# Reading a minibinder's interface with a DUF5615 protein

A tyrosine on one strand of the target, a DUF5615 domain-containing protein from Bacteroidota, meets both a strand and a helix of a 92-residue minibinder. All structures and outcomes here are computed predictions that have not been checked by measurement.

Target: MKFLCDVHISYKLVNRLILLGFECIHVNNILNNWNTTDNEICSFADAGGFVVITKDADFRDSFLVRNTPKKLIKINLGNISNAELMDIIETNLAAIVKLDGYDSFLVEVDKNRLSYIAK

Starting binder: GKIITLDFDDPDALDSEEPIQIAPVEATFDIKGWEDRKNEALGELFEILATRMKRGDLISAAEVRRIVRRLERKYSVSMRGLTLVIIDVANQ

Structure prediction before any mutation:
Amino acid sequence: MKFLCDVHISYKLVNRLILLGFECIHVNNILNNWNTTDNEICSFADAGGFVVITKDADFRDSFLVRNTPKKLIKINLGNISNAELMDIIETNLAAIVKLDGYDSFLVEVDKNRLSYIAK
Amino acid sequence: GKIITLDFDDPDALDSEEPIQIAPVEATFDIKGWEDRKNEALGELFEILATRMKRGDLISAAEVRRIVRRLERKYSVSMRGLTLVIIDVANQ
Repeated sequence: MKFLCDVHISYKLVNRLILLGFECIHVNNILNNWNTTDNEICSFADAGGFVVITKDADFRDSFLVRNTPKKLIKINLGNISNAELMDIIETNLAAIVKLDGYDSFLVEVDKNRLSYIAK
Repeated sequence: GKIITLDFDDPDALDSEEPIQIAPVEATFDIKGWEDRKNEALGELFEILATRMKRGDLISAAEVRRIVRRLERKYSVSMRGLTLVIIDVANQ
């Protein structure tokens, strides 16, 4: 499983996922930083089979309405530390990695709730 | 397609034996402090259902519940708080 972290995701999470043995890149390292659009991120992610990690509701709306990005983790937590976020992601990787058996999926991370859609 | 919702809060619930063609899968857990064993059980459920979907298998709601009960025993967990939504695509 490969991850693409959008601009608002800390490099701490990128580095943690790499240490756990996953390919993980930050959008600033692979795209044109002056003009990277949500559509360019979705296209790059889908072409490479990357799971997009984002806090931006526009990606969730695009998944639901336009079926892109194909693989999405949406962080809904506004008051979470980077350490707590990394802990939640790492703890749930056993289930998340099994979603690769589907063509597309959405994971939503909320304060007391985890939600999965897989197609 | 028909929408089938399985709620795992009632251990005595009975579901239809009517076979359906499954996709997509929606799962929601209302839990605080997610446990590693529940995560492994849910991950295996996702893998089993993905395999059945790719083969075009028919499965009943009762069979999905039996799978979840088996996973609960395997991992020594309760799947209470899980809501699983399955869409029947037999009209496709």

That tyrosine is Y116. The binder's second strand pairs with the target strand carrying it, while the binder's first helix lies across target residues T91 to Y102. Each variant is compared with the baseline, the best design so far.

## 1. I31L

Binder loop residue I31 makes a backbone hydrogen bond with target N112. How does I31L alter the interaction?

Result: The predicted interaction is essentially unaltered, so I31 stays. Leucine keeps the bond and rests against target N112, R113 and L114, while binder F46 loses contact with target A95.

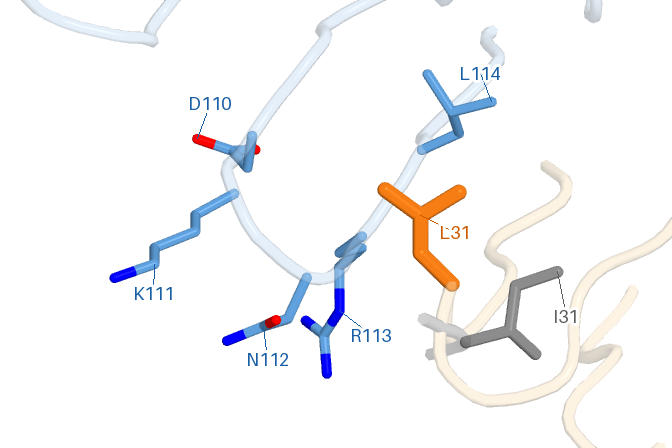
I31L near target N112, R113 and L114, with the old side chain gray, the new one orange and target residues blue. Here and below, any dashes link polar atoms that lie close in one sampled model; the description keeps to bonds found in a majority of the models.

## 2. E40P

E40, in the binder's first helix, only grazes target A94. What would you expect from E40P?

Result: Expect much weaker binding. No reliable pose emerges, probably because proline lacks the amide hydrogen a helix needs and distorts this one.

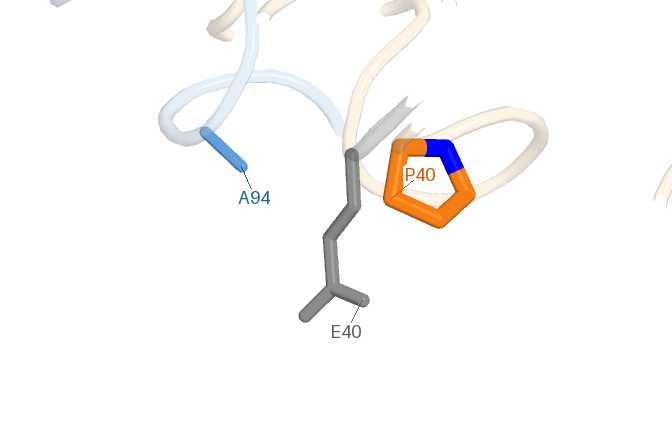
E40P beside target A94.

## 3. F46A

Binder F46, in the same helix, nestles against target A95, L99 and Y116, and its backbone hydrogen-bonds to target Y102. Does F46A make a better or a worse binder?

Result: A far worse binder is predicted, with no dependable placement. Alanine's methyl group likely cannot cover the hydrophobic patch that the ring occupies.

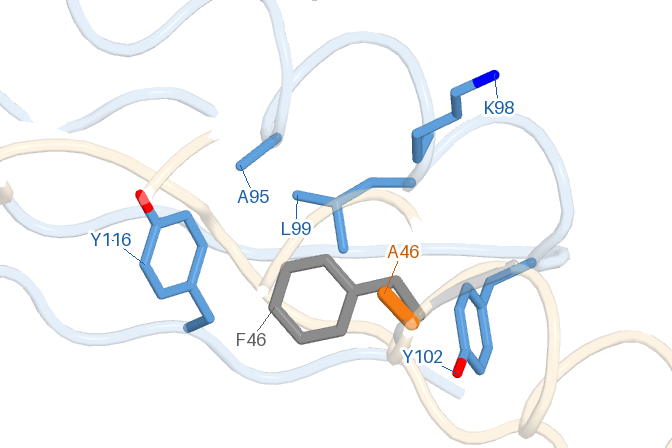
F46A among target A95, L99, Y102 and Y116.

## 4. T28E

Binder strand residue T28 leans on target R113. Should T28E bind worse than the baseline?

Result: Yes, it is predicted to bind far worse, and its pose is uncertain. Glutamate might seem a natural partner for arginine, but threonine's preference for strands may matter more.

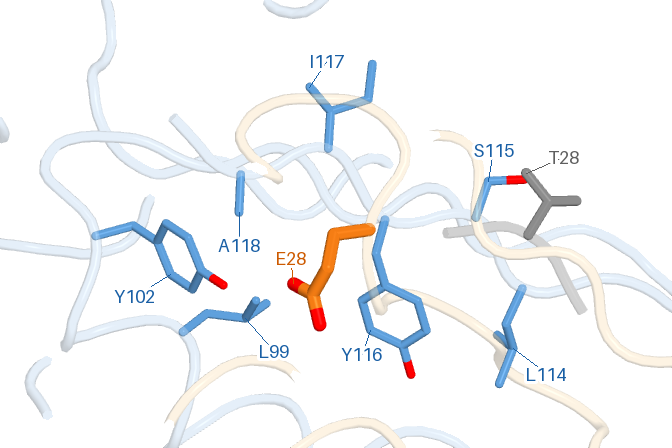
T28E near target L114, S115 and Y116.

## 5. N39L

Binder helix residue N39 touches target N92 and hydrogen-bonds to both N92 and the backbone of target T91. What happens to binding with N39L?

Result: Predicted binding falls sharply, with no trustworthy pose. Leucine is similar in size, so the likely cause is that its side chain cannot form hydrogen bonds.

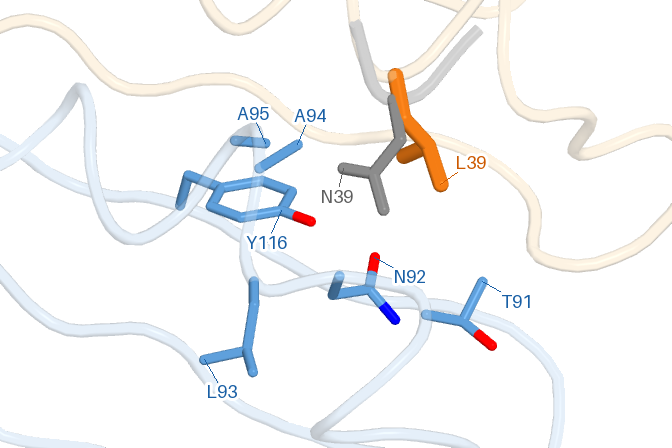
N39L beside target T91 and N92.

## 6. W34Y

Binder loop residue W34 also hydrogen-bonds to target N92. Does W34Y improve the fit?

Result: No, computed binding worsens greatly, and the binder cannot be placed with confidence. Tyrosine may fail to reproduce tryptophan's bulk or bonding geometry.

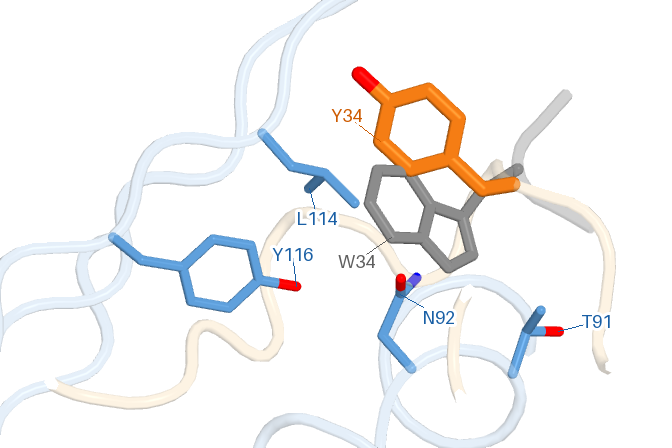
W34Y near target T91, N92, L114 and Y116.

## 7. T28D

T28D puts a shorter acid at binder T28, which touches target R113. How does this alter the interaction?

Result: The modelled interaction is greatly diminished, with no clear pose. Both acids add negative charge and remove threonine's beta-branching, and either change could be responsible.

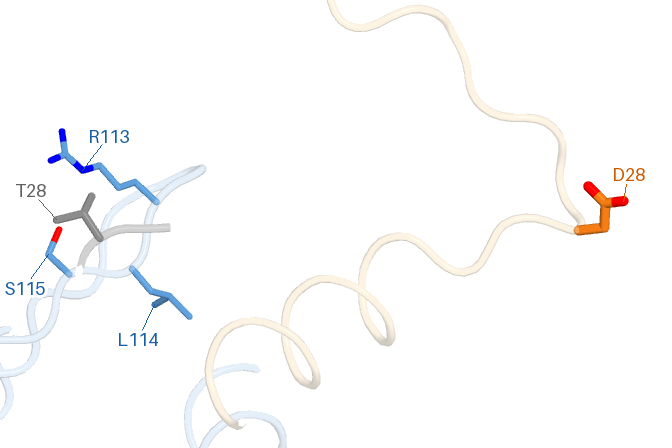
T28D beside target R113, L114 and S115.

## 8. N39Q

N39Q lengthens the binder amide that bonds to target T91 and N92. What would you expect?

Result: Expect roughly unchanged binding, so N39 stays. Glutamine loses the bond to T91 but still touches and bonds to N92, and binder F29 gains contact with target Y116. Set beside N39L, this suggests that the N92 bond is the one that counts.

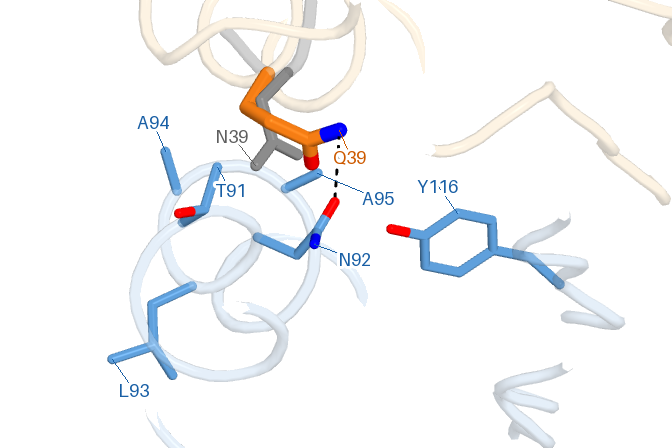
N39Q near target T91, N92 and A95.

## 9. K54N

Binder helix residue K54 hydrogen-bonds to the backbone of target G101. Does K54N make the binder better or worse?

Result: Neither; it is predicted to be comparable, and K54 stays. Asparagine merely brushes G101, so the lost bond probably contributes little.

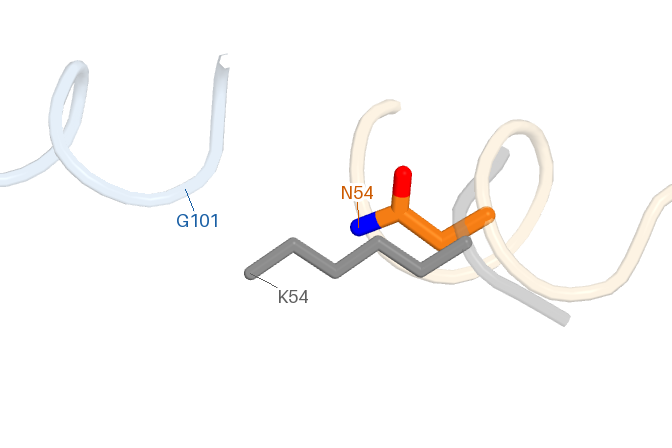
K54N beside target G101.

## 10. L49P

Binder helix residue L49 has only glancing contact with target Y102. Should L49P bind worse than the baseline?

Result: Yes, far worse binding is predicted, and no convincing pose appears. As at position 40, proline probably disturbs the helix that positions other contact residues.

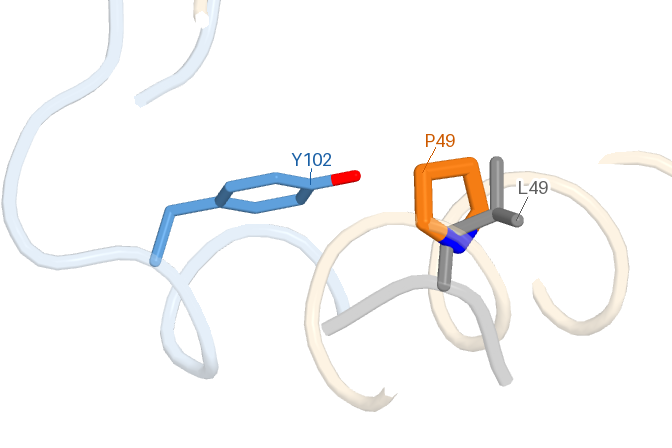
L49P near target Y102.

## 11. E35T

Binder loop residue E35 has no lasting contact with the target. What happens to binding with E35T?

Result: Predicted binding rises greatly, and E35T joins the baseline. Threonine makes no lasting contact either. Elsewhere, binder F29 now presses on target L114 and Y116, binder I31 reaches target I88, and binder T28 leaves target R113. The loop may settle differently and seat its neighbors better, though the contacts do not establish a cause.

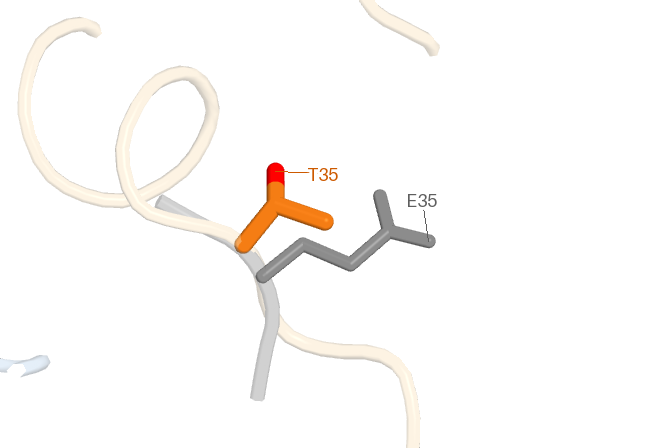
E35T, with no target residue close enough to draw.

## 12. F29V

Binder strand residue F29 shares a backbone hydrogen bond with target L114 and lies against L114 and Y116. Does F29V improve complementarity?

Result: Yes, predicted binding improves, and F29V is carried forward. Valine keeps the bond and the packing with L114, and binder T28 regains target R113. A compact, beta-branched side chain may suit the paired strand better than a ring.

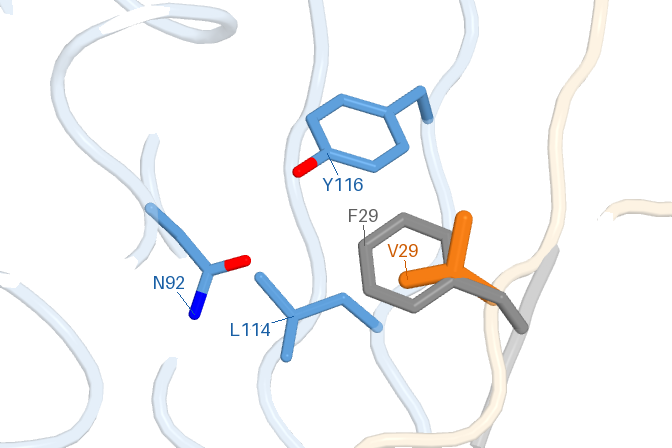
F29V near target N92, L114 and Y116.

## 13. P24R

In the current baseline, binder strand residue P24 only skims target A118 and K119. How does P24R alter the interaction?

Result: The predicted interaction is enhanced, and P24R is kept. Arginine lies against target I117 and K119. Its reach may help, as may freeing the strand from proline's constrained backbone.

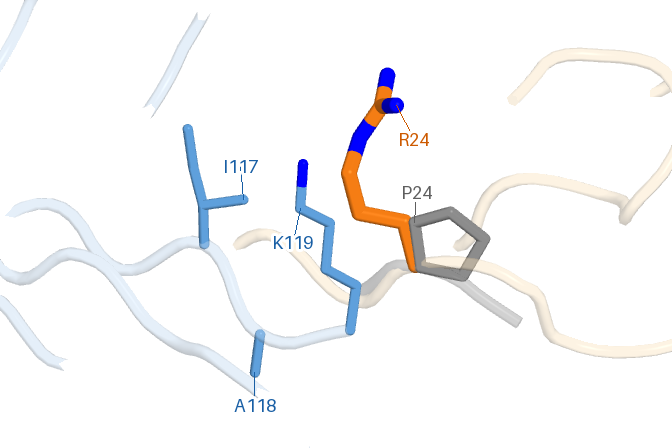
P24R beside target I117, A118 and K119.

## 14. I31L

Binder I31 now touches target I88, N112, R113 and L114, with its backbone bond to N112 intact. What would you expect from I31L in this setting?

Result: Expect about the same binding, so I31 remains. Leucine keeps everything except the I88 contact, which suggests that this contact is dispensable.

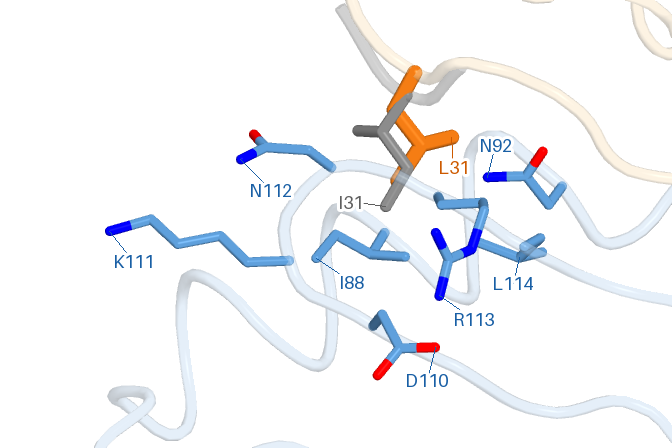
I31L among target I88, N112, R113 and L114.

## 15. R24L

Binder R24 rests on target I117 and K119. Does R24L give a better or a worse binder?

Result: Neither; computed binding stays comparable, and R24 is retained. Leucine touches the same residues, so the advantage over proline probably comes from packing or backbone shape rather than charge.

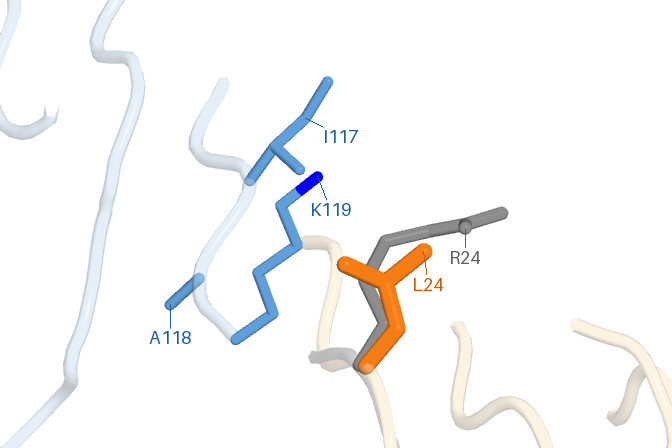
R24L beside target I117, A118 and K119.

## 16. E26I

Binder strand residue E26 sits against target I117. Does E26I improve the fit?

Result: No, predicted binding is about unchanged, and E26 stays. Isoleucine also touches I117, while binder I31 loses target I88. A more hydrophobic side chain appears to bring no net benefit here.

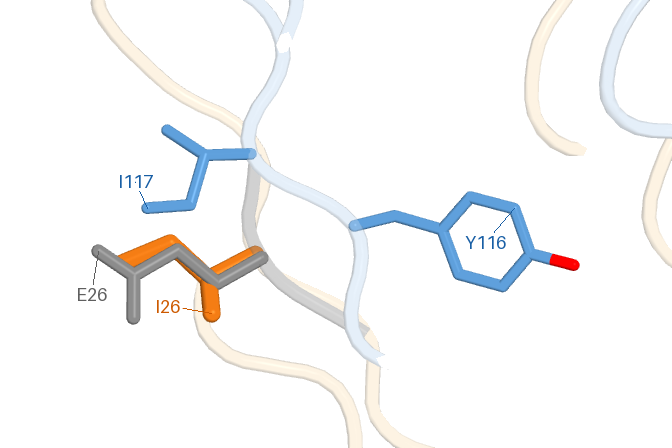
E26I near target Y116 and I117.

## What this target wants

The best design carries E35T, F29V and P24R, and is predicted to bind far better than the start, with a confidently modelled interface.

Final binder: GKIITLDFDDPDALDSEEPIQIARVEATVDIKGWTDRKNEALGELFEILATRMKRGDLISAAEVRRIVRRLERKYSVSMRGLTLVIIDVANQ

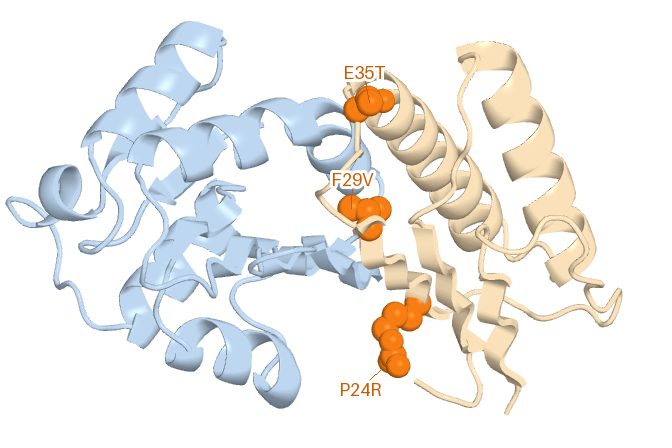
The final complex, with the target pale blue, the binder pale orange and side chains that differ from the start as orange spheres.

The predictions favor a binder strand whose positions 25, 27 and 29 pair through the backbone with target A118, Y116 and L114. Along it they prefer valine to phenylalanine at 29, threonine to either acid at 28, and arginine or leucine to proline at 24. Position 26 accepts glutamate or isoleucine. In the following loop, they favor isoleucine or leucine at 31, tryptophan over tyrosine at 34 and threonine over glutamate at 35, although neither 34 nor 35 makes a steady target contact in the final design.

On the binder helix, the predictions favor a large hydrophobic side chain such as F46 against target A95, L99 and Y116, and an amide at 39 to bond with target N92. Binder L42, A50 and M53 add packing, and binder E47 forms a salt bridge with target K98, but no variant tests these. Binder position 54 tolerates asparagine. The edits to avoid in this helix are those that introduce proline, shrink F46 to alanine or make position 39 nonpolar.